# Fitting a helical minibinder to a restriction endonuclease S subunit

The starting design is a 68-residue, three-helix minibinder lying against a largely helical surface of its target, a bacterial restriction endonuclease subunit S (possibly just one domain of it).

Target sequence: MIDFDNFECVKLEDVAEFGRAKAGYIYPAGTSTIQISATTGQIDFLEYPREVPTKEVVIIPQNGIEPKYFNLILQRNVEKFIAKYATGINIQEKEIGNFPIELFNRETQKAFVRMMDHITDEIATAENELTIYKEMKKAFLGDLML

Starting binder: SSSSERRRAFVESFIAFFSARYSSGLVSSSLAERLIRVLRRFADDDPEDSPEILRALRAEFLRGWRER

Here is the predicted structure of the unmutated complex.
Amino acid sequence: MIDFDNFECVKLEDVAEFGRAKAGYIYPAGTSTIQISATTGQIDFLEYPREVPTKEVVIIPQNGIEPKYFNLILQRNVEKFIAKYATGINIQEKEIGNFPIELFNRETQKAFVRMMDHITDEIATAENELTIYKEMKKAFLGDLML
Amino acid sequence: SSSSERRRAFVESFIAFFSARYSSGLVSSSLAERLIRVLRRFADDDPEDSPEILRALRAEFLRGWRER
């Protein structure tokens, strides 16, 4: 059952494995990343397996947590986290364990992900429509100039 | 026509989801006002601005969770 009224506040270290990325290692799809060296709070999500730069920490949530939901919470909370834990332009790797995570039940996590995916899909649709619109406008202008 | 109908359908879907969060106290009234203004721009503005408007909507949606 979807329940937006109830969640647990937990530390990242209690619900995820994390560590600085290793050169040459391929991290699985569903991994989140946060840059800790020369950082402004850059967060990424691996749709496909790939290497991760060593200036980033990789974070893999436990089974039972939607990876995309976990990434959304990182994005939501990162500004406040940096304000509290950054030292200059860097974050110590160990401090990532203190990152606050709000955990709703599994169905509610999926609901957040579905809405964000819907927004993302609408962005892609709008970009495609704009591209088509510009191509049609260019074709008309080309005809008029002939 | 179908593009305008799709935009309105998206806006209605977003408002329905957002209203459930607003009544639960996850979203402040000031955030609600900003989101409504952004959604109105999306419904009313031409297609050249739609991608930027929707990206601003996503950013405002994420920001709203921070206020809790």
């Amino acid at each position: 059952m979807i329940d937006f009224d109830n969640f647990e506040c937990v530390k990242l270290e209690d619900v995820a494995e994390f560590g600085r990325a290793k050169a040459g290692y391929i991290y699985p799809a569903g991994t989140s990343t946060i840059q800790i060296s020369a950082t402004t709070g850059q967060i990424d999500f691996l749709e496909y397996p790939r290497e991760v730069p060593t200036k980033e920490v990789v974070i893999i949530p436990q089974n039972g947590i939607e990876p995309k939901y976990f990434n959304l919470i990182l994005q939501r909370n990162v500004e406040k986290f940096i304000a509290k834990y950054a030292t200059g332009i860097n974050i110590q790797e160990k401090e990532i364990g203190n990152f606050p995570i709000e955990l709703f039940n599994r169905e509610t996590q999926k609901a957040f992900v579905r809405m964000m995916d819907h927004i993302t899909d609408e962005i892609a649709t709008a970009e495609n429509e704009l591209t088509i619109y510009k191509e049609m406008k260019k074709a008309f202008l080309g005809d008029l100039m002939l | 026509s179908s593009s305008s109908e799709r935009r309105r359908a998206f806006v209605e879907s977003f408002i329905a989801f957002f209203s459930a969060r607003y009544s639960s106290g996850l979203v402040s009234s000031s955030l609600a006002e900003r989101l409504i203004r952004v959604l109105r721009r999306f419904a009313d503005d031409d297609p050249e601005d739609s991608p930027e408007i929707l990206r601003a909507l996503r950013a405002e949606f994420l920001r709203g969770w921070r206020e809790r």

From binder helix 1, Phe10, Phe14 and Phe17 cover a stretch that includes target Met115, His118 and Ile119, while binder Arg6 forms salt bridges with target Glu122 and Glu129. Helix 3 runs alongside, from target Tyr133 toward Phe112 and Arg76.

Every structure here is model-generated, and every effect on binding is predicted from those structures rather than measured. Each step makes one or more swaps in the parent, the best design so far. Target residues are labelled as such; all others belong to the binder.

## The end of helix 3 and the tail

Step 1. Here is the call for histidine in place of Arg63: predicted binding is up. The arginine has no steady partner, whereas the histidine rests against target Arg76. A mostly neutral ring probably suits that positive neighbour better than another positive charge does. Phe61 and Leu62 also gain contact with target Phe112, as Phe17 and Arg21 lose it. His63 is kept.

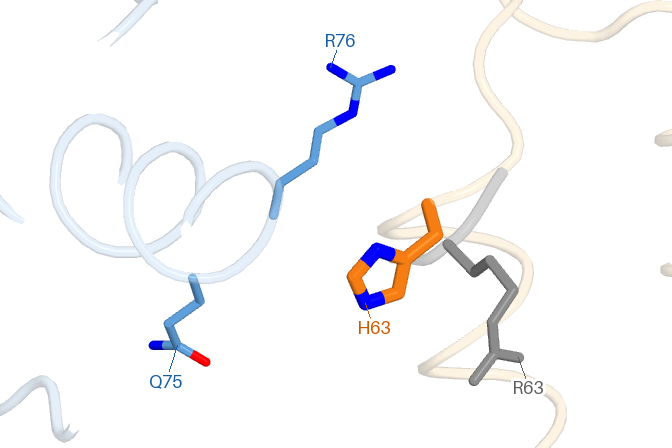
Histidine in place of Arg63 near target Gln75 and Arg76, with the old side chain gray, the new one orange and target residues blue. Throughout, dashed lines are the polar contacts of just the one model drawn; only those that persist from model to model count as bonds in the text.

Step 2. As far as binding goes, isoleucine in place of Trp65 is predicted to be neutral. The smaller tail residue gives up target Ile73, Arg76 and Glu102, keeps target Phe104 and Phe112, and adds target Phe4. A branched hydrocarbon seems sufficient for this aromatic patch. The parent stays.

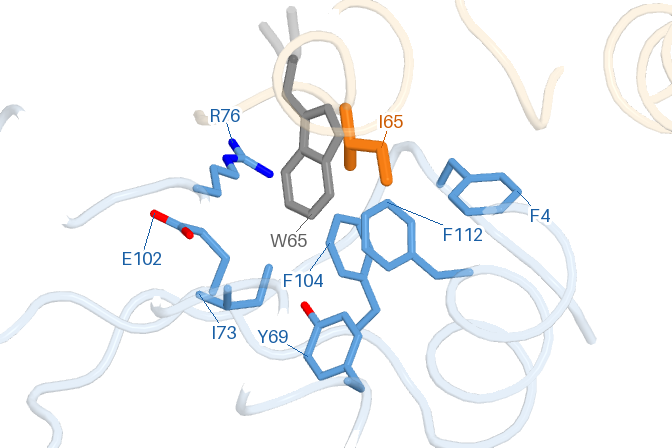
Isoleucine in place of Trp65, with target Phe4, Arg76, Phe104 and Phe112.

## Along the two contact helices

Step 3. If histidine goes in place of Phe18, methionine in place of Glu48 and glycine in place of Arg58, the design is expected to bind far worse. It cannot be placed reliably on the target. In the parent, Phe18 has no steady target contact, Glu48 lies against target Leu130 and Tyr133, and Arg58 hydrogen-bonds to target Gln75 while covering target Met116 and Ile119. Glycine removes that side chain and may loosen helix 3, but no swap is isolated. All are dropped.

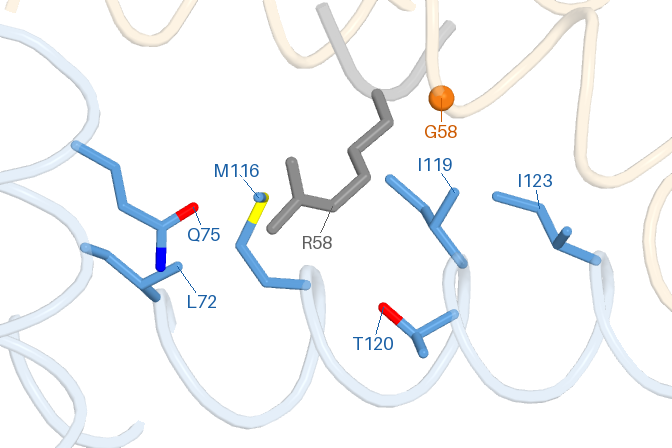
Glycine in place of Arg58, laid onto the parent's pose beside target Gln75, Met116 and Ile119.

Step 4. All told, the variant with tryptophan in place of Phe14, lysine in place of Gly25 and glutamate in place of Leu54 is predicted to bind far more weakly. Its position is uncertain, so we reason from the parent. There Phe14 meets target Met115 and Ile119, the Gly25 backbone hydrogen-bonds to target Asp5, and Leu54 touches target Glu122 and Ile123. Crowding, a strained loop or repulsion between acids could each contribute. The parent stays.

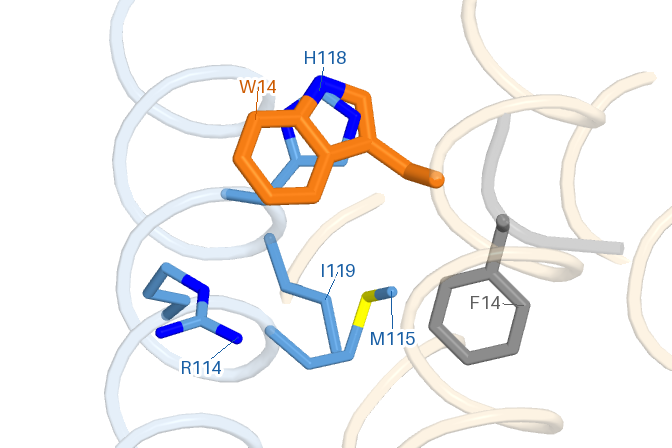
Tryptophan in place of Phe14, laid onto the parent's pose beside target Met115, His118 and Ile119.

Step 5. With tyrosine in place of Ser3, the modelled interface is plausibly less stable. Serine hydrogen-bonds to target Glu129, while tyrosine only leans on it. A small polar group may fit beside this acid better than a bulky ring. Ser3 remains.

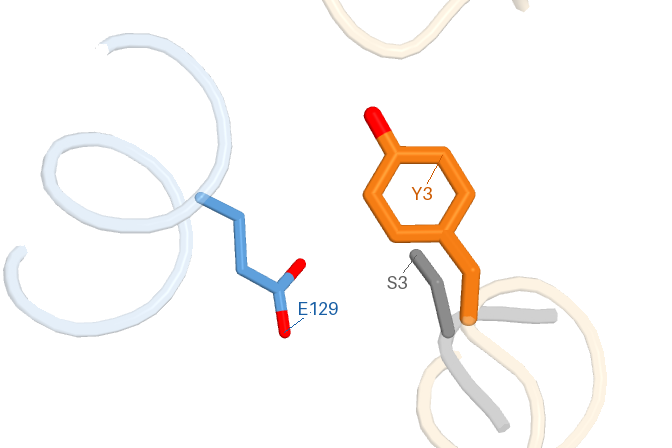
Tyrosine in place of Ser3, beside target Glu129.

Step 6. The call for asparagine in place of Phe17 is that predicted binding is up. The ring touches target Phe4, Ala111 and Met115; asparagine keeps only the methionine. Ser3 also loses its hydrogen bond, and Arg21 comes close to the like charge of target Arg114. These contacts do not explain the gain. Asn17 is carried forward.

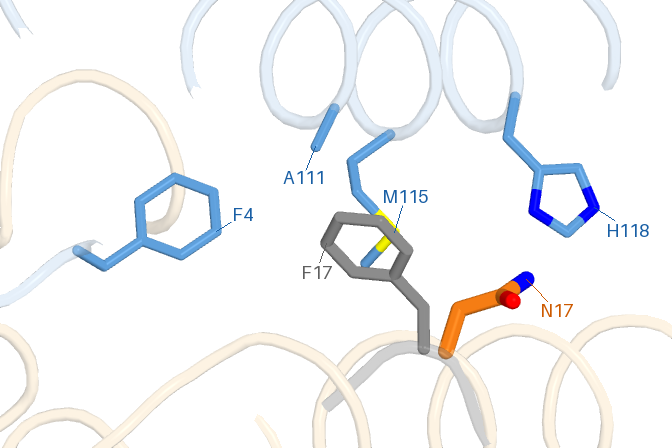
Asparagine in place of Phe17, with target Phe4, Ala111 and Met115.

## The loops and the interface edge

Step 7. For predicted binding, isoleucine in place of Ser13, isoleucine in place of Trp65 and glycine in place of Arg66 are together beneficial. Ile13 settles against target His118, which serine only grazes. Ile65 trades target Ile73 for Phe4, retains target Phe104 and Phe112, and makes a backbone hydrogen bond to target Arg76. Gly66 brushes the aromatic patch, where arginine had no steady contact. Ile65 alone was neutral in an earlier parent, so the gain may come from the other swaps or from the combination. All three are kept.

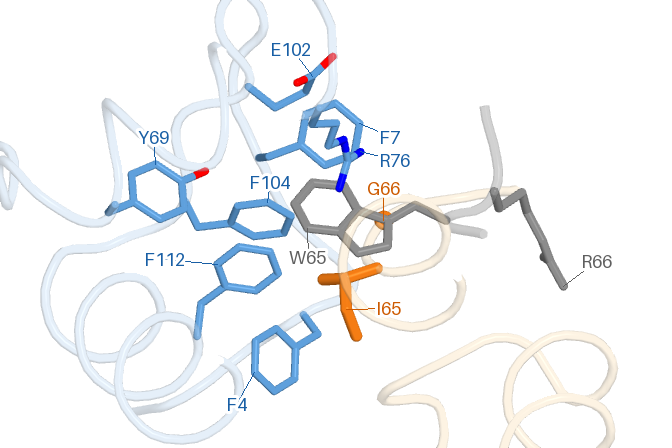
Isoleucine in place of Trp65 and glycine in place of Arg66, with target Phe4, Phe7, Arg76, Phe104 and Phe112.

Step 8. If leucine goes in place of Val27, the design is expected to bind about equally well. Valine skims target Asp5, and leucine skims both that residue and target Phe4, probably too lightly to matter. Val27 remains.

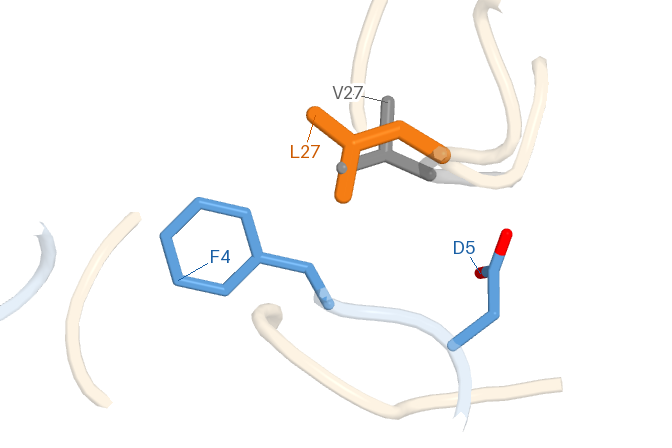
Leucine in place of Val27, near target Phe4 and Asp5.

## Around target Met115 and Met116

Step 9. All told, the variant with threonine in place of Phe61 is predicted to bind much like the parent. Phenylalanine spans target Phe112, Met115, Met116 and Ile119, and threonine reaches only the latter two. Despite its central seat, the ring appears dispensable. The parent stays.

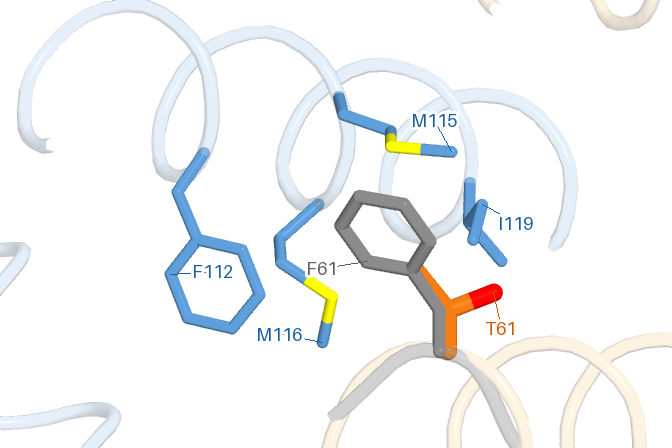
Threonine in place of Phe61, with target Phe112, Met115, Met116 and Ile119.

Step 10. With serine in place of Arg21, glutamate in place of Leu54 and methionine in place of Phe61, the interface is predicted to be far less stable. No dependable bound arrangement emerges. The parent's Arg21 touches target Ile2, its Phe61 covers the methionines, and its Leu54 lies against target Glu122 and Ile123. Glu54 also appears in step 4, making an acid beside target Glu122 a suspect, though it is never tested alone. Nothing is kept.

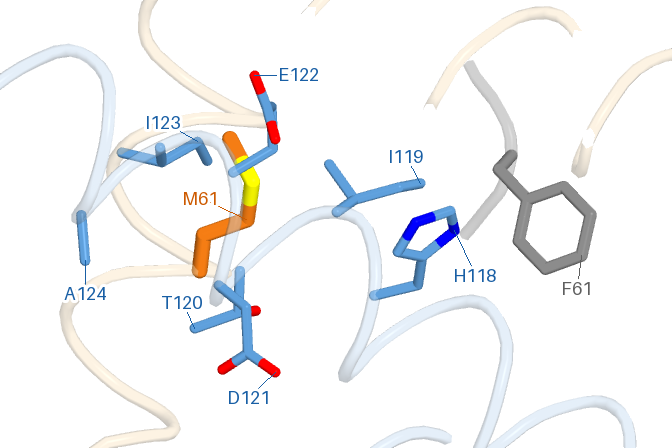
Methionine in place of Phe61, laid onto the parent's pose, with target residues His118 through Ala124.

Step 11. The call for methionine in place of Leu62 is that predicted binding is flat. Methionine retains target Arg76 and Met116 but lets go of target Leu72 and Phe112. Meanwhile Arg58 moves its hydrogen bond from target Gln75 to Thr120. Another nonpolar chain seems an adequate substitute, but Leu62 remains.

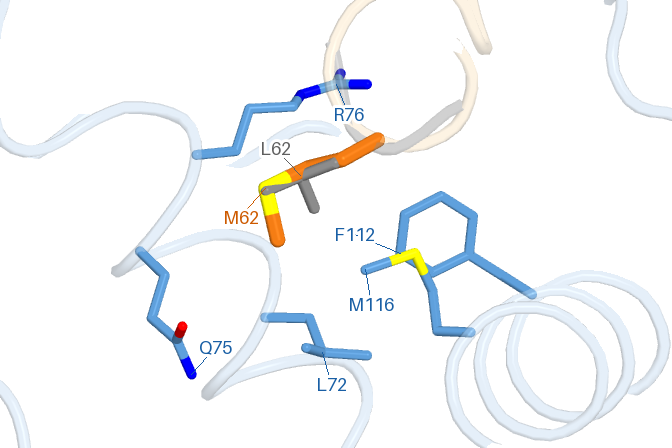
Methionine in place of Leu62, with target Leu72, Arg76, Phe112 and Met116.

## Helices 1 and 2 beside the target's charges

Step 12. As far as binding goes, leucine in place of Arg21 with tyrosine in place of Phe42 is predicted to be beneficial. Position 21 leaves target Ile2 for Met115 and sheds a positive charge near target Arg114. On helix 2, Tyr42 keeps the ring's contact with target Glu122 and adds a hydrogen bond to it. Ser3 also regains its bond to target Glu129. Less repulsion and better hydrogen bonding could both help, and we cannot separate them. Both swaps are kept.

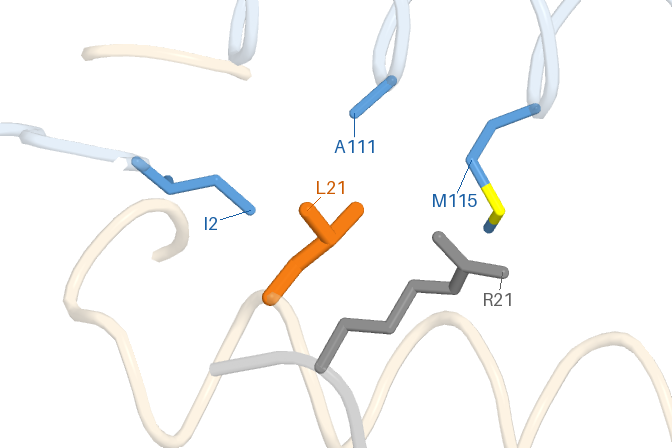
Leucine in place of Arg21, with the old binder laid onto the new pose near target Ile2, Ala111 and Met115.

Step 13. If glutamate goes in place of Ala20, the design is expected to bind about as well. Neither side chain steadily touches the target, which probably explains the indifference. Ala20 remains.

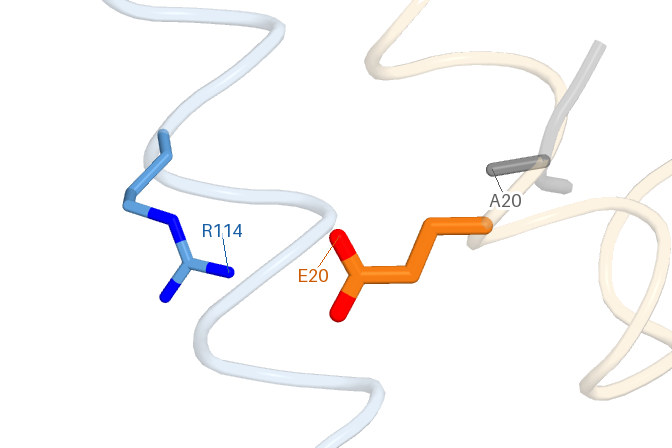
Glutamate in place of Ala20, with target Arg114.

## Helix 3 over the nonpolar patch

Step 14. All told, the variant with aspartate in place of Phe61 is predicted to bind far more weakly. It has no trustworthy placement. Since threonine was tolerated, losing the ring is unlikely to be the whole cause. More likely, a charge is costly to bury against target Phe112, Met115, Met116 and Ile119, which offer little to replace the water it loses. Phe61 remains.

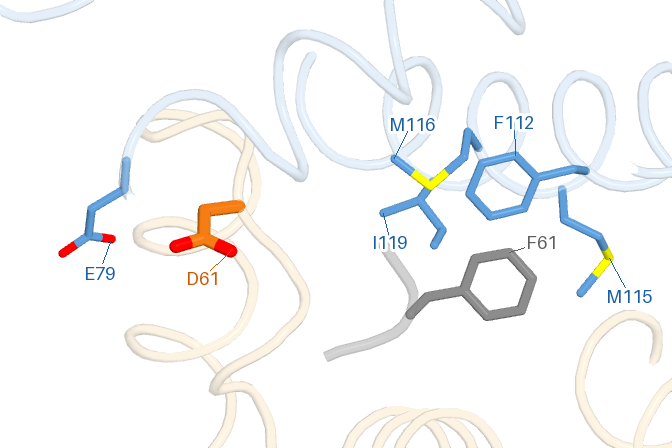
Aspartate in place of Phe61, laid onto the parent's pose among target Phe112, Met115, Met116 and Ile119.

Step 15. With tyrosine in place of Phe61 and lysine in place of both Leu62 and Gly66, the modelled interface is plausibly far less stable. Leu62 touches target Leu72, Gln75, Arg76, Phe112 and Met116; lysine keeps only the last and loses the backbone hydrogen bond to target Arg76. Tyr61 loses target Phe112, Arg58 loses its bond to target Gln75, and Lys66, like glycine, makes only glancing contact. New positive charges near target Arg76 may be responsible, though no swap is isolated. All are dropped.

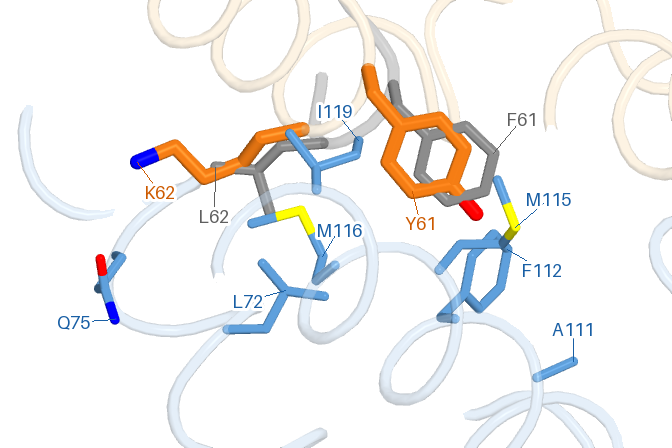
Lysine in place of Leu62 and tyrosine in place of Phe61, with target Leu72, Phe112, Met115 and Met116.

Step 16. Here is the call for alanine in place of Phe61 with methionine in place of Ile65: predicted binding is flat. Alanine scarcely reaches the ring's former partners. Met65 keeps target Phe112 and the backbone bond, while exchanging target Phe104 for Phe4 and Met115. It may compensate, or position 61 may simply need little bulk. The parent stays.

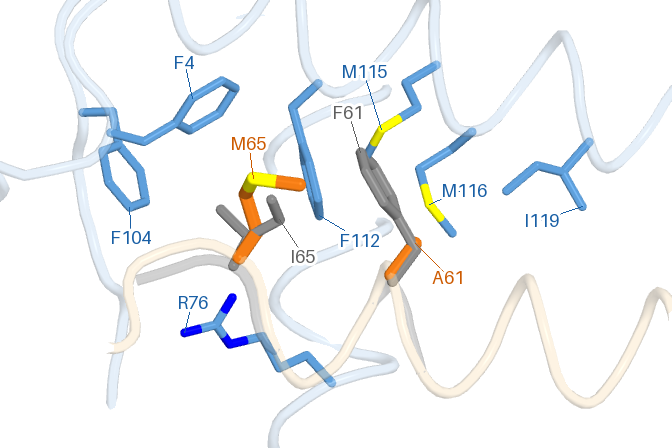
Methionine in place of Ile65 and alanine in place of Phe61, with target Phe4, Phe112, Met115 and Ile119.

## The middle of helix 1 and the tail region

Step 17. For predicted binding, histidine in place of Ile13 is neutral. Close contact with target His118 becomes a light touch, suggesting that this contact contributes little in this parent. Ile13 remains.

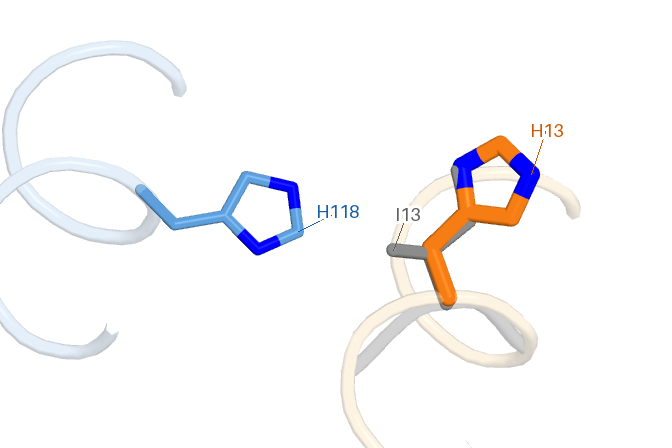
Histidine in place of Ile13, beside target His118.

Step 18. If glutamine goes in place of Phe14 and methionine in place of Ile65, the design is expected to bind about equally well. Position 14 releases target Met115 and Ile119 and only grazes target His118, which Ile13 loses. Phe18 picks up target Met115 and Met65 adds target Phe4, perhaps offsetting the losses. Neither swap is kept.

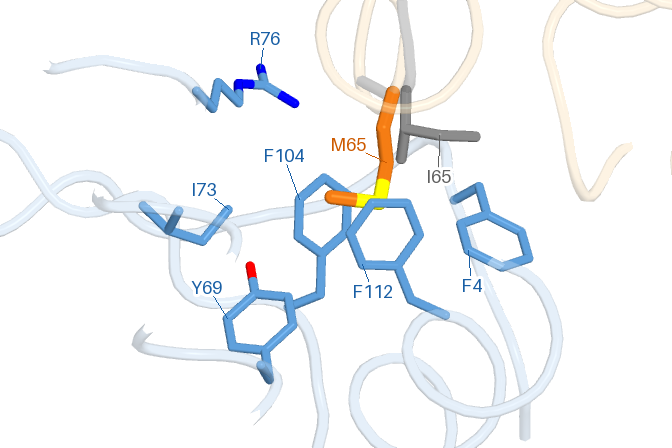
Methionine in place of Ile65, with target Phe4, Arg76, Phe104 and Phe112.

Step 19. All told, the variant with methionine in place of both Phe14 and Leu62 is predicted to bind much as before. Met14 keeps target Ile119 but loses target Met115, which Phe18 again takes up. Met62 loses target Leu72 and Phe112, while Arg58 gains target Thr120 and Ile123. Neighbours seem able to share the load. The parent stays.

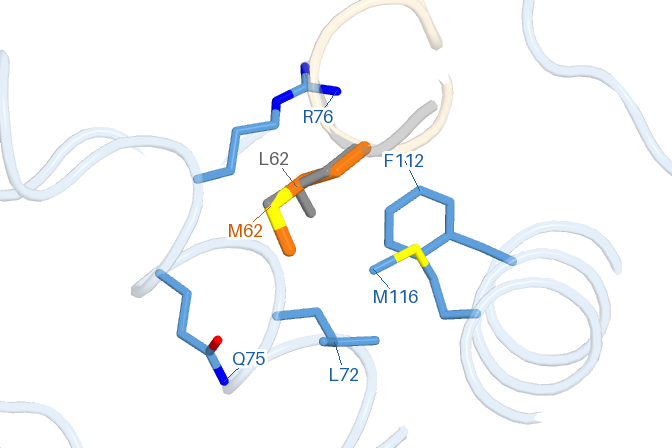
Methionine in place of Leu62, with target Gln75, Arg76 and Met116.

## The whole interface

The best design comes from step 12 and is predicted to bind far better than the start, with a confidently modelled interface. It carries Ile13, Asn17, Leu21, Tyr42, His63, Ile65 and Gly66.

Final binder: SSSSERRRAFVEIFIANFSALYSSGLVSSSLAERLIRVLRRYADDDPEDSPEILRALRAEFLHGIGER

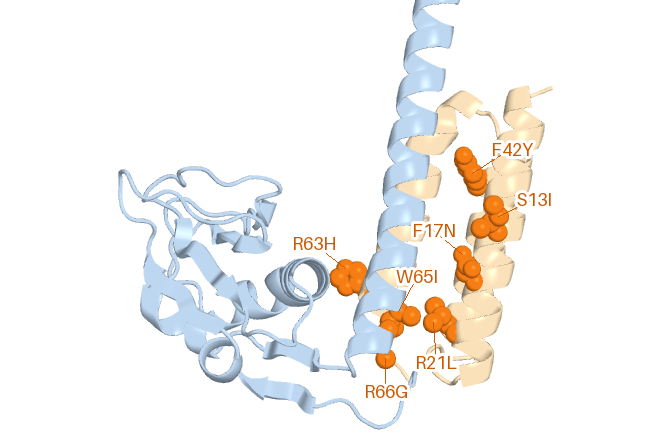
The final complex, with the target pale blue, the binder pale orange and side chains that differ from the start as orange spheres.

The predictions favor a mostly nonpolar face over target Phe112, Met115, Met116, Ile119 and Ile123, supplied by Phe10, Phe14, Leu21, Leu54, Leu57, Phe61, Leu62 and Ile65. Exact shape is often negotiable: position 61 accepts small uncharged residues, 62 and 65 accept methionine, and 14 accepts methionine or glutamine in the pairings tried.

Around that face, the favored design sets Ser3, Arg6 and Tyr42 against the acidic target pair Glu122 and Glu129, Arg55 against target Glu127, Arg58 against target Gln75, and His63 beside target Arg76. Position 17 does better with asparagine than phenylalanine. The predictions argue against aspartate at 61 and tyrosine at 3. On the weaker evidence of combined swaps, they also discourage glutamate at 54, glycine at 58 and lysines near target Arg76.